The starting design is a nanobody (VHH) that sits with all three of its binding loops, CDR1 to CDR3, against an autophagy-related protein from the Pentapetalae group of flowering plants.

Target sequence: MAKSSFKLEHPLERRQAEAARIREKYPDRIPVIVEKAERSDIPDIDKKKYLVPADLTVGQFVYVVRKRIKLSAEKAIFIFVKNILPPTAAMMSAIYEENKDEDGFLYMTYSGENTFGLL

Starting nanobody: QVQLQESGGGLVQPGGSLRLSCAASGFAFDWVDMSWVRQAPGEGREWVSRISYDGSATYYADSVKGRFTIARDNVKNTLYLLMDSLKSDDTAVYYCARVKLLSTSNYEYDYWGQGTQVTVSS

Folding the sequences together gives this model.
């Protein structure tokens, strides 16, 4: 089971209630939790919670995350959903419907390596 | 509709203190980073402070470090700026600003309040 600090800090019932509230208030947006993979040496992100437009592509969202962590141009970033690199042309809404957690959030993990998991 | 309304400004002597408040409505306040930005007469806007959506991280301009404290109450949907040891250089209109919901930087704002005047004079 992947360790999510957001899941460790917040009980399931509270996460479910929050996701339901945010989905009701912002039906055109996807509630996304972005966390760094434990073994990656790239910088920590300063914001975990994102309200992402449903019609934004994965590639567009990766660009936002890259800029927020201020990664230098020569360094790679990989963003995973359930340990798999999603297609960059896919819509975030499609990724959400296929991969949302039982709590109603979409969890994404970023890494400086193309390998995800317990490294 | 997004609304941000500042209050708590006023006239104060040097060395005095004020607490500014910003009431937020029309959005999920607890998901959004917030900033205080000020504008002195005849000057551009100057970033003062920012607080993360959950309050876990705070940031200050060098000119206010150690004197100002940013805080938020995510139950009351209110942002605060506690200002101590006020100087004449702090005289400005203070605005609360919402950091853009999806942004490549923390200094892009999509909504601003009307501002509250702080005047520090002897």

All structures and binding changes here are computed, not measured, and reflect how a prediction model rates each variant's interface. Numbering is sequential along each chain, with no antibody scheme, and residues belong to the nanobody unless marked as the target's.

In CDR1, Trp31 lies between a target helix bearing Glu18 and Ile22 and a strand bearing Lys49 to Leu51. Ala28 rests on target Tyr26, and Asp30 pairs with target Arg21. Tyr53 of CDR2 leans on target Lys47 and Lys49. In CDR3, Leu102 and Thr104 follow the target helix spanning Phe61 to Arg68, while Asn106 hydrogen-bonds to target Asp46 and Arg68.

Trial 1. Phe27 grazes target Lys25 and Tyr26, while Trp31 hydrogen-bonds to target Glu18 and nestles against Ile22, Pro31, Leu51 and Phe105. What does Phe27Tyr + Trp31Arg do?

Result: It is predicted to diminish binding sharply, and no reliable pose emerges. Arginine probably suits this largely nonpolar pocket poorly, although the two substitutions cannot be separated.

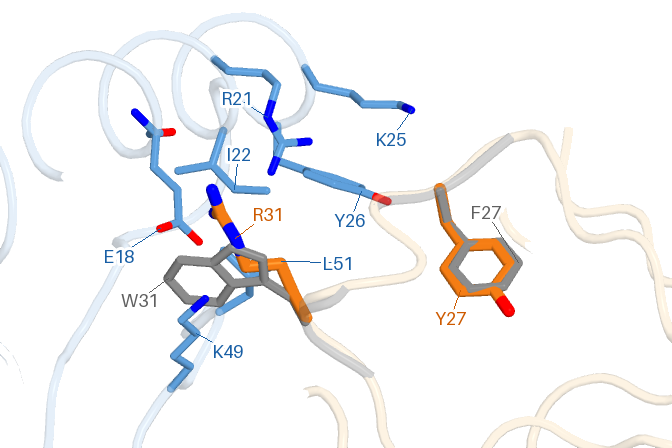
Phe27Tyr + Trp31Arg laid onto the starting pose, with old side chains in gray, new ones in orange and target residues, including Glu18, Ile22 and Tyr26, in blue. Here and below, any dashes link polar atoms that lie close in one sampled model; the text goes by what most predictions agree on, which may be fewer bonds.

Trial 2. With the same contacts at stake, how does Phe27Tyr + Trp31Gln fare?

Result: The predicted loss is again large, and the nanobody's placement is uncertain. Glutamine can donate a hydrogen bond as tryptophan does, but likely leaves much of the pocket empty.

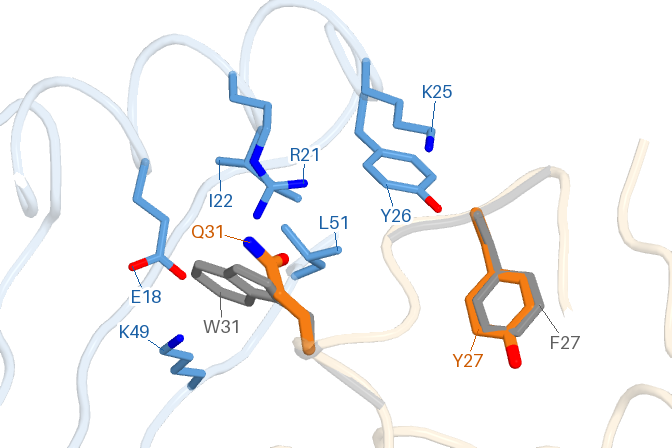
Phe27Tyr + Trp31Gln overlaid on the starting pose, near target Glu18, Tyr26 and Leu51.

Trial 3. Asp30 forms a salt bridge with target Arg21, close to the like-charged Glu18, and Leu101 of CDR3 brushes target Arg29. What follows from Asp30Glu + Leu101Val?

Result: The pair is predicted to be harmful. Both substitutions preserve side-chain character, and without a dependable pose the cause remains unclear.

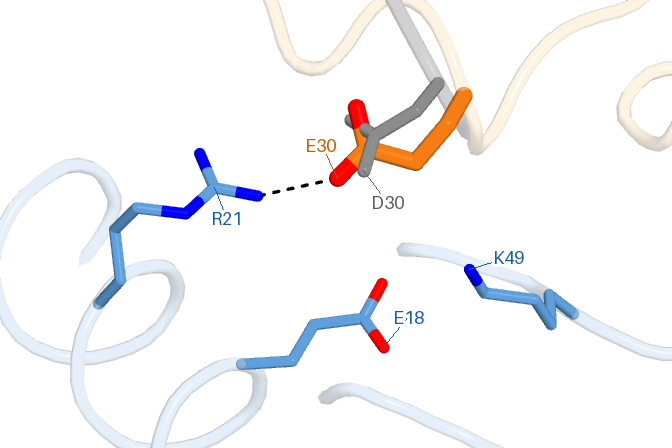
Asp30Glu beside target Glu18, Arg21 and Lys49.

Trial 4. Asp33 of CDR1 lightly touches target Lys47 and Arg68, and Ser103 of CDR3 skims target Val64 and Arg68. What is expected of Asp33Trp + Ser103Met?

Result: A large predicted loss, with no trustworthy pose. The bigger side chains may crowd the interface, and a negative charge disappears from beside basic target residues.

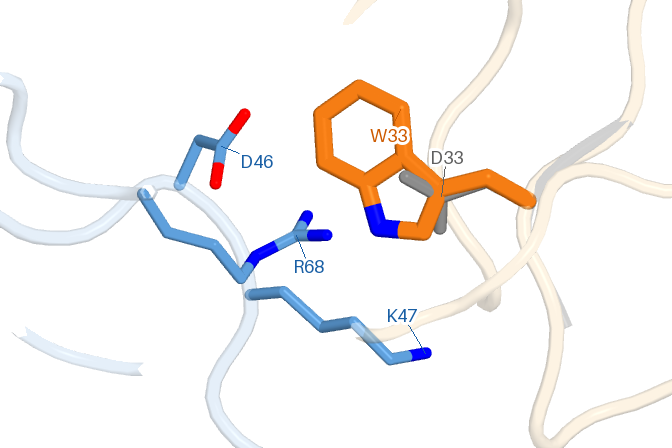
Asp33Trp laid onto the starting pose, by target Asp46, Lys47 and Arg68.

Trial 5. Ser52 of CDR2 has no consistent target contact, whereas Asn106 hydrogen-bonds to target Asp46 and Arg68. How does Ser52Val + Asn106Gly compare?

Result: It is predicted to boost binding and becomes the current lead. Val52 rests against target Asp46, while Gly106 only grazes target Arg68. Elsewhere, Tyr59 gains a hydrogen bond to target Asp46, and Leu101 settles onto target Arg29. Together these contacts seem to outweigh the lost asparagine bonds.

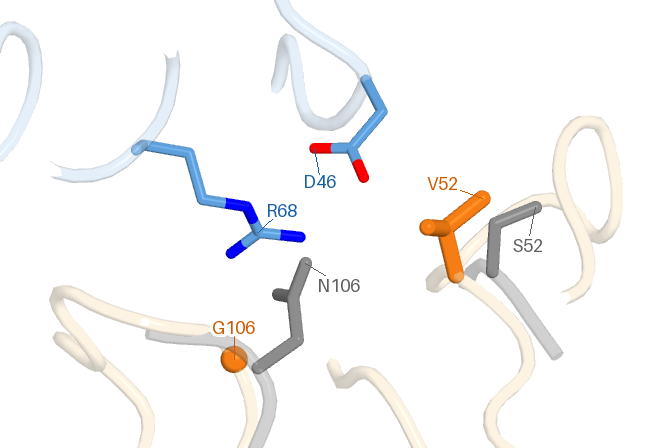
Ser52Val + Asn106Gly with target Asp46 and Arg68.

Trial 6. Phe27 brushes target Lys25 and Tyr26, and Val52 now lies against target Asp46. What does Phe27Tyr + Val52Phe do?

Result: Predicted binding falls steeply, leaving no credible pose. Phenylalanine may be too large where valine fits, but Phe27Tyr, also present in earlier losses, could share the blame.

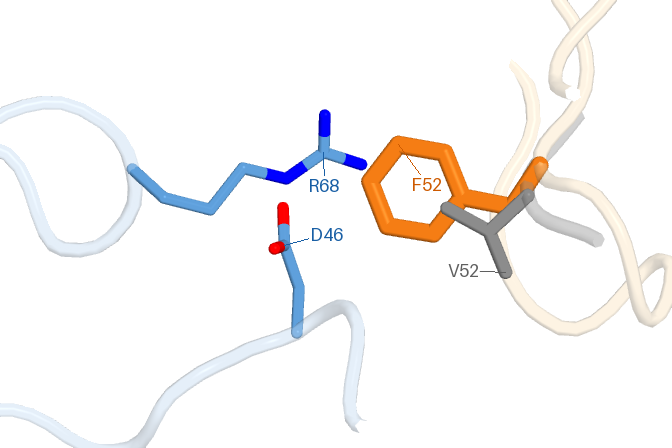
Val52Phe near target Asp46 and Arg68.

Trial 7. Trp31 occupies its pocket, and Leu102 contacts target Pro53, Leu56, Phe61 and Val64. What happens with Trp31Phe + Leu102Phe?

Result: This is predicted to be very harmful, and the pose is unresolved. Phenylalanine is aromatic but smaller than tryptophan and lacks its ring NH, so it may serve the pocket less well. Leu102Phe could also contribute.

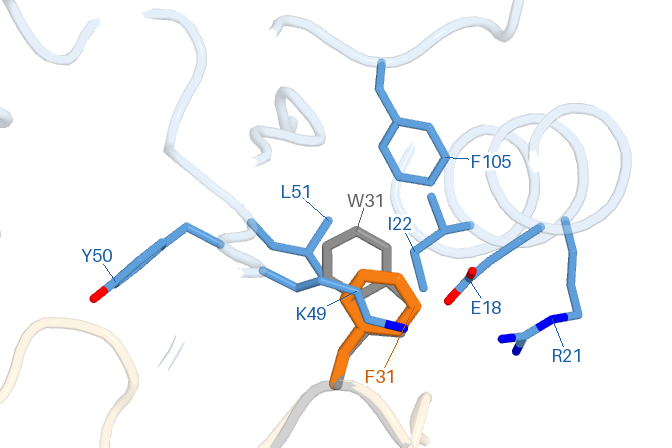
Trp31Phe overlaid on the earlier pose, among target Glu18, Ile22, Leu51 and Phe105.

Trial 8. Phe27 skims target Lys25 and Tyr26, and Tyr53 leans on target Lys47 and Lys49. How does Phe27Leu + Tyr53Asp fare?

Result: A predicted gain makes this the current lead. Asp53 stays against target Lys47 and adds a salt bridge to it, Leu27 remains peripheral, and Thr104 picks up contact with target Tyr63. Charge pairing is the likeliest explanation, though it is not tested alone.

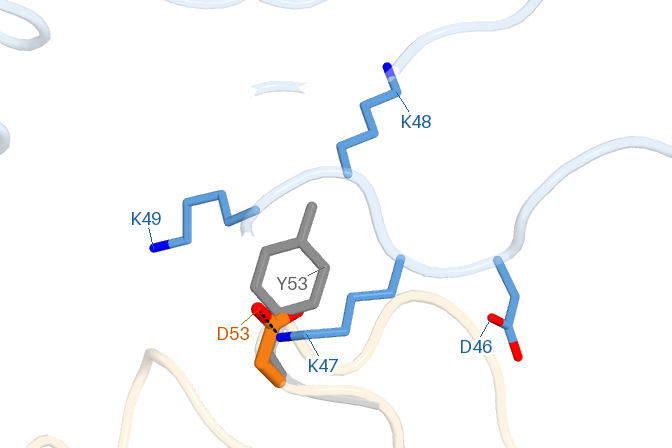
Tyr53Asp alongside target Asp46, Lys47, Lys48 and Lys49.

Trial 9. Ala28 meets target Tyr26 through packing and a backbone hydrogen bond, while Asp53 pairs with target Lys47. What follows from Ala28Tyr + Asp53Trp?

Result: The pair is predicted to diminish binding greatly, and no firm pose is found. Tryptophan cannot keep the salt bridge, and tyrosine may not fit where alanine sits.

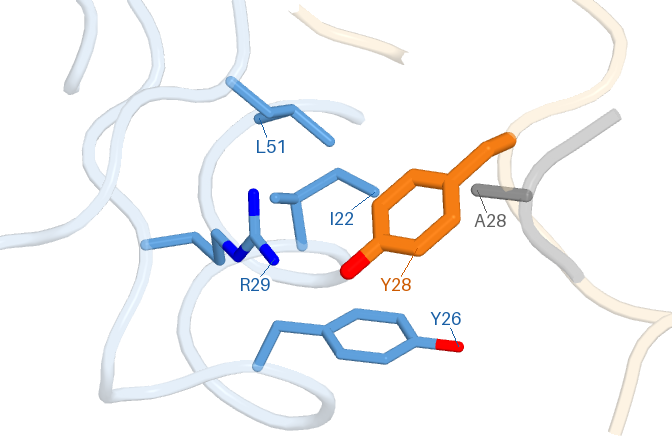
Ala28Tyr near target Ile22, Tyr26, Arg29 and Leu51.

Trial 10. Both Trp31 and Asp53 engage target Lys47, by a backbone hydrogen bond and a salt bridge respectively. What does Trp31Pro + Asp53Gly do?

Result: The predicted loss is severe, with no reliable placement. Removing the pocket-filling ring and the charge together probably strips away too much, and both new residues can alter loop shape.

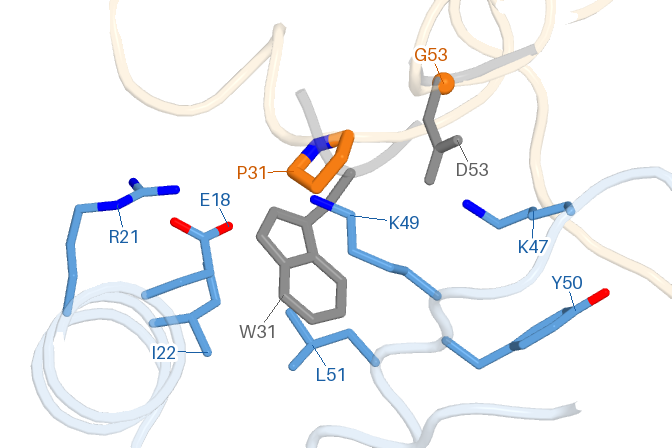
Trp31Pro + Asp53Gly laid onto the earlier pose, by target Glu18, Lys47 and Leu51.

Trial 11. Leu27 grazes target Lys25 and Tyr26, and Ser56 of CDR2 just reaches target Asp46. What is expected of Leu27Phe + Ser56Arg?

Result: It is predicted to be helpful and is carried forward as the current lead. Arg56 forms a salt bridge with target Glu9, while the restored Phe27 stays marginal. Tyr59 gains packing against target Asp46, and Leu102 loses touch with target Pro53. The new charge pair plausibly drives the gain, though Phe27 may contribute.

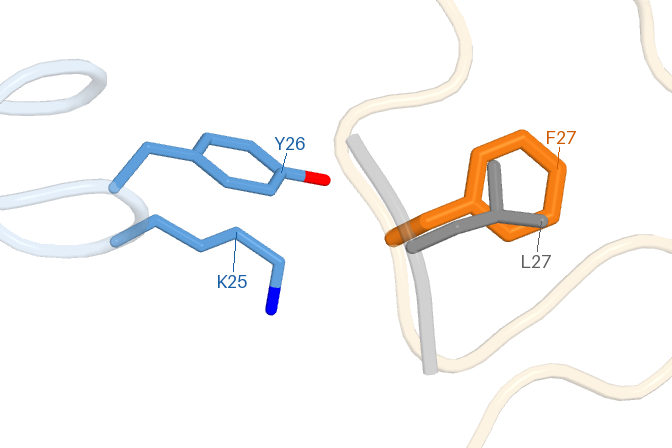
Leu27Phe beside target Lys25 and Tyr26.

Trial 12. Val32 of CDR1 brushes target Lys47, and Arg50 of CDR2 forms a salt bridge with target Asp46, near the like-charged Arg68. How does Val32Ser + Arg50Ser compare?

Result: It is predicted to diminish binding. Neither serine keeps a steady contact, Tyr59 no longer packs against target Asp46, and Thr104 loses a backbone hydrogen bond with target Arg68. A new salt bridge from Asp33 to target Lys47 apparently cannot compensate.

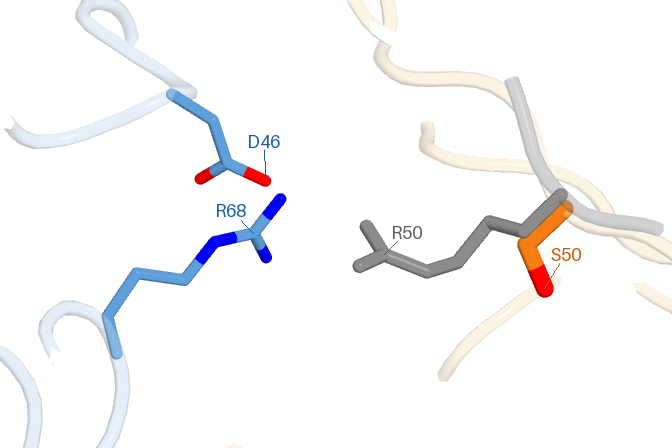
Arg50Ser with target Asp46 and Arg68.

Trial 13. Tyr59 of CDR2 rests on and hydrogen-bonds to target Asp46, while Leu102 contacts target Phe61 and Val64. What happens with Tyr59Arg + Leu102Met?

Result: A predicted loss. Met102 additionally reaches target Val52 and Pro53, but Arg59 has no steady partner and Arg50 loses its salt bridge. A looser hold on target Asp46 may be responsible, even though the nanobody's Ala57 now touches it.

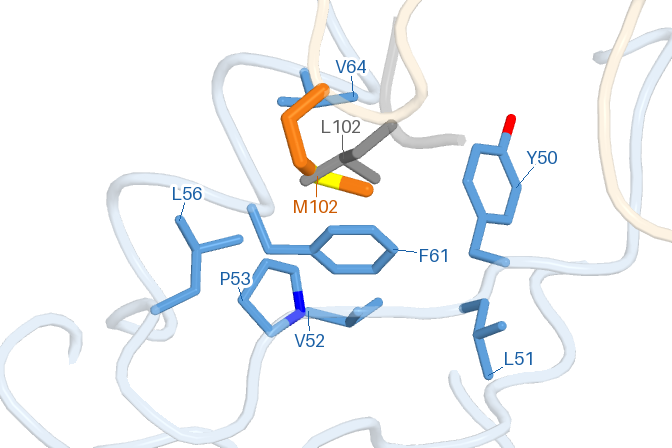
Leu102Met among target Val52, Pro53, Phe61 and Val64.

Trial 14. Ala28 makes a backbone hydrogen bond to target Tyr26, and Trp31 bonds to target Glu18 from its pocket. How does Ala28Thr + Trp31Tyr fare?

Result: The combination is predicted to be very harmful and yields no convincing pose. Tyrosine offers a ring and a hydrogen-bond donor, but perhaps in an unsuitable shape, and branched threonine may add crowding.

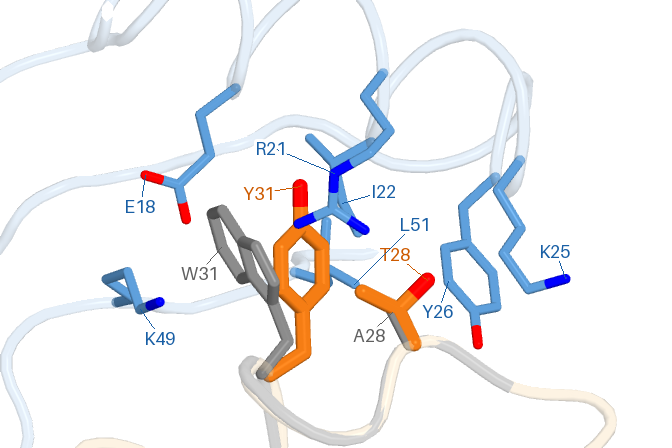
Ala28Thr + Trp31Tyr overlaid on the earlier pose, near target Glu18, Ile22 and Tyr26.

Trial 15. Trp31 lies against target Ile22, Leu51 and their neighbors, and Arg56 pairs with target Glu9. What follows from Trp31Val + Arg56His?

Result: Predicted binding drops heavily, and the pose is uncertain. Valine is nonpolar but probably too small for the pocket, while mostly neutral histidine is unlikely to preserve the salt bridge.

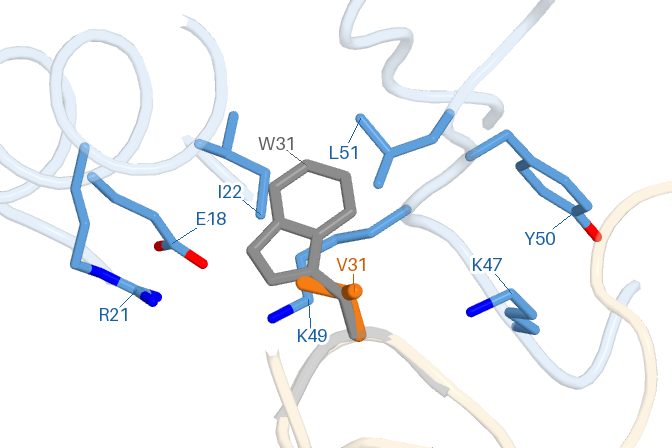
Trp31Val laid onto the earlier pose, by target Glu18, Ile22 and Leu51.

Trial 16. Arg50 pairs with target Asp46 near Arg68, and Leu102 sits on target Phe61 and Val64. What does Arg50Asp + Leu102Trp do?

Result: It is predicted to be about harmless, and the current lead stays. Trp102 extends onto target Val52, Pro53 and Leu56, Asp50 makes no steady contact, and Asp33 gains a salt bridge with target Lys47. These additions may offset the lost Arg50 pairing.

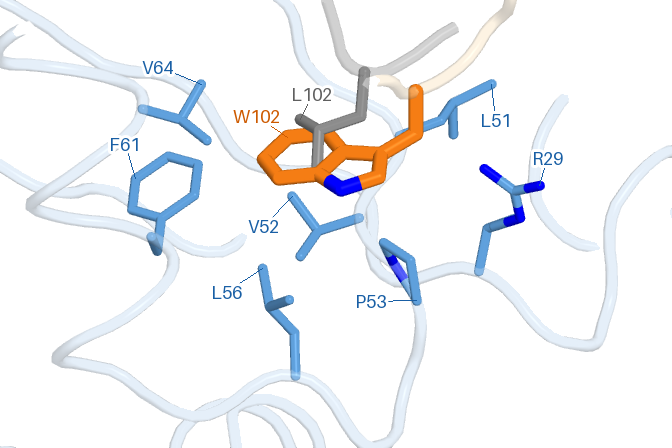
Leu102Trp among target Val52, Pro53, Leu56, Phe61 and Val64.

Trial 17. Asp53 pairs with target Lys47, while Leu102 touches target Phe61 and Val64. What is expected of Asp53Glu + Leu102His?

Result: A large predicted loss. Glu53 keeps the salt bridge and adds hydrogen bonds to the backbone of target Lys48 and Lys49. His102, however, contacts only target Pro53, and Thr104 loses its backbone bond with target Arg68. A polar ring on a nonpolar patch seems the likelier cause.

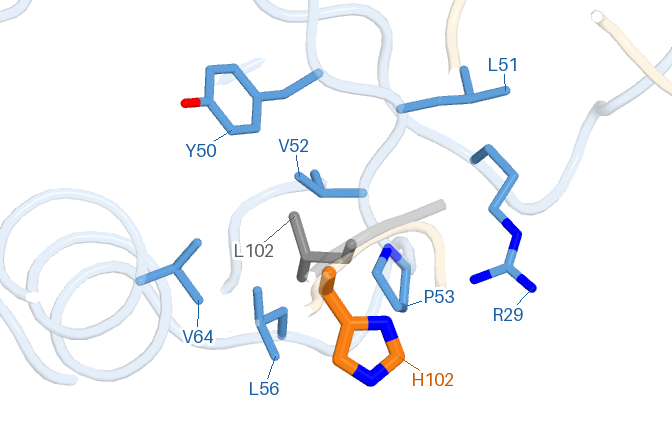
Leu102His near target Val52, Pro53, Leu56 and Val64.

Trial 18. Asp33 forms a salt bridge with target Arg68 in the current lead, and Leu102 rests on target Phe61 and Val64. How does Asp33Gln + Leu102Phe compare?

Result: It is predicted to diminish binding sharply. Phe102 reaches the same target residues as Trp102, and Gln33 touches target Lys47 and hydrogen-bonds to target Arg68. Yet the salt bridge is gone, as are backbone bonds from Trp31 to target Lys47 and from Thr104 to target Arg68. These losses may outweigh the wider packing, though neither substitution is isolated.

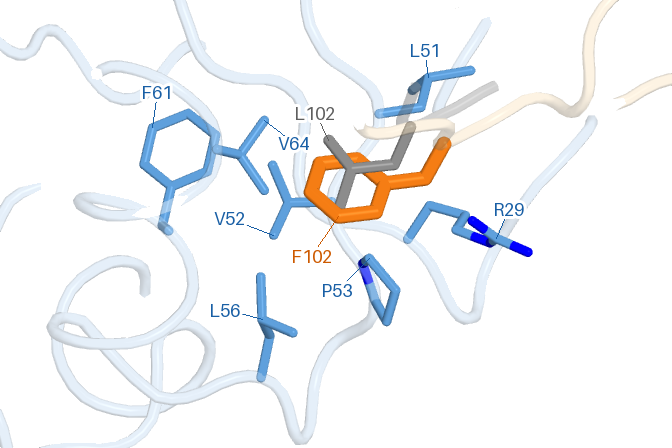
Leu102Phe beside target Pro53, Leu56, Phe61 and Val64.

The best design overall comes from trial 11. It carries Ser52Val + Tyr53Asp + Ser56Arg + Asn106Gly and shows a large predicted gain over the start, with a confidently modelled interface.

Final nanobody: QVQLQESGGGLVQPGGSLRLSCAASGFAFDWVDMSWVRQAPGEGREWVSRIVDDGRATYYADSVKGRFTIARDNVKNTLYLLMDSLKSDDTAVYYCARVKLLSTSGYEYDYWGQGTQVTVSS

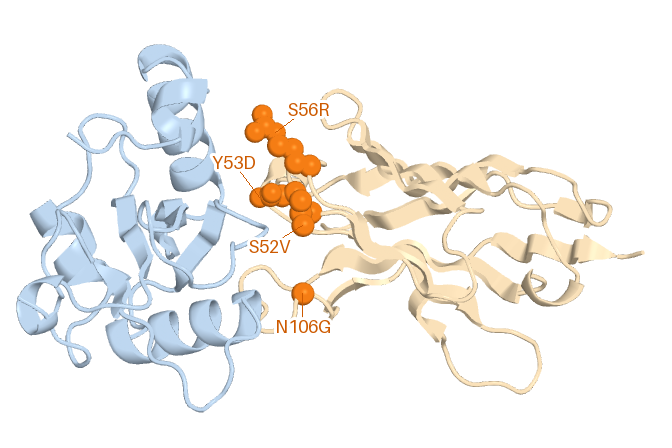
The whole final complex, with the target in pale blue, the nanobody in pale orange and side chains that differ from the start as orange spheres.

Against this target, the predictions favor tryptophan at position 31, filling the pocket lined by target Ile22, Pro31, Leu51 and Phe105. Every variant replacing it fares far worse, even with another aromatic residue. Position 102 appears to need a nonpolar side chain against target Phe61 and Val64: leucine suffices, tryptophan is tolerated alongside Arg50Asp, and wider contact there guarantees no gain. Nearby, Thr104 holds the same helix through packing and a backbone hydrogen bond.

Around these anchors, the predictions favor complementary charges: Asp30, Asp33 and Asp53 facing target Arg21, Arg68 and Lys47, and the nanobody's Arg50 and Arg56 facing target Asp46 and Glu9. They also favor Val52 and Tyr59 against target Asp46, with glycine at position 106. Because substitutions come in pairs, individual preferences remain inferences, but the pattern argues against replacing Trp31, placing bulky rings at positions 28, 33 or 52, putting histidine at 102, or giving up salt bridges without compensation.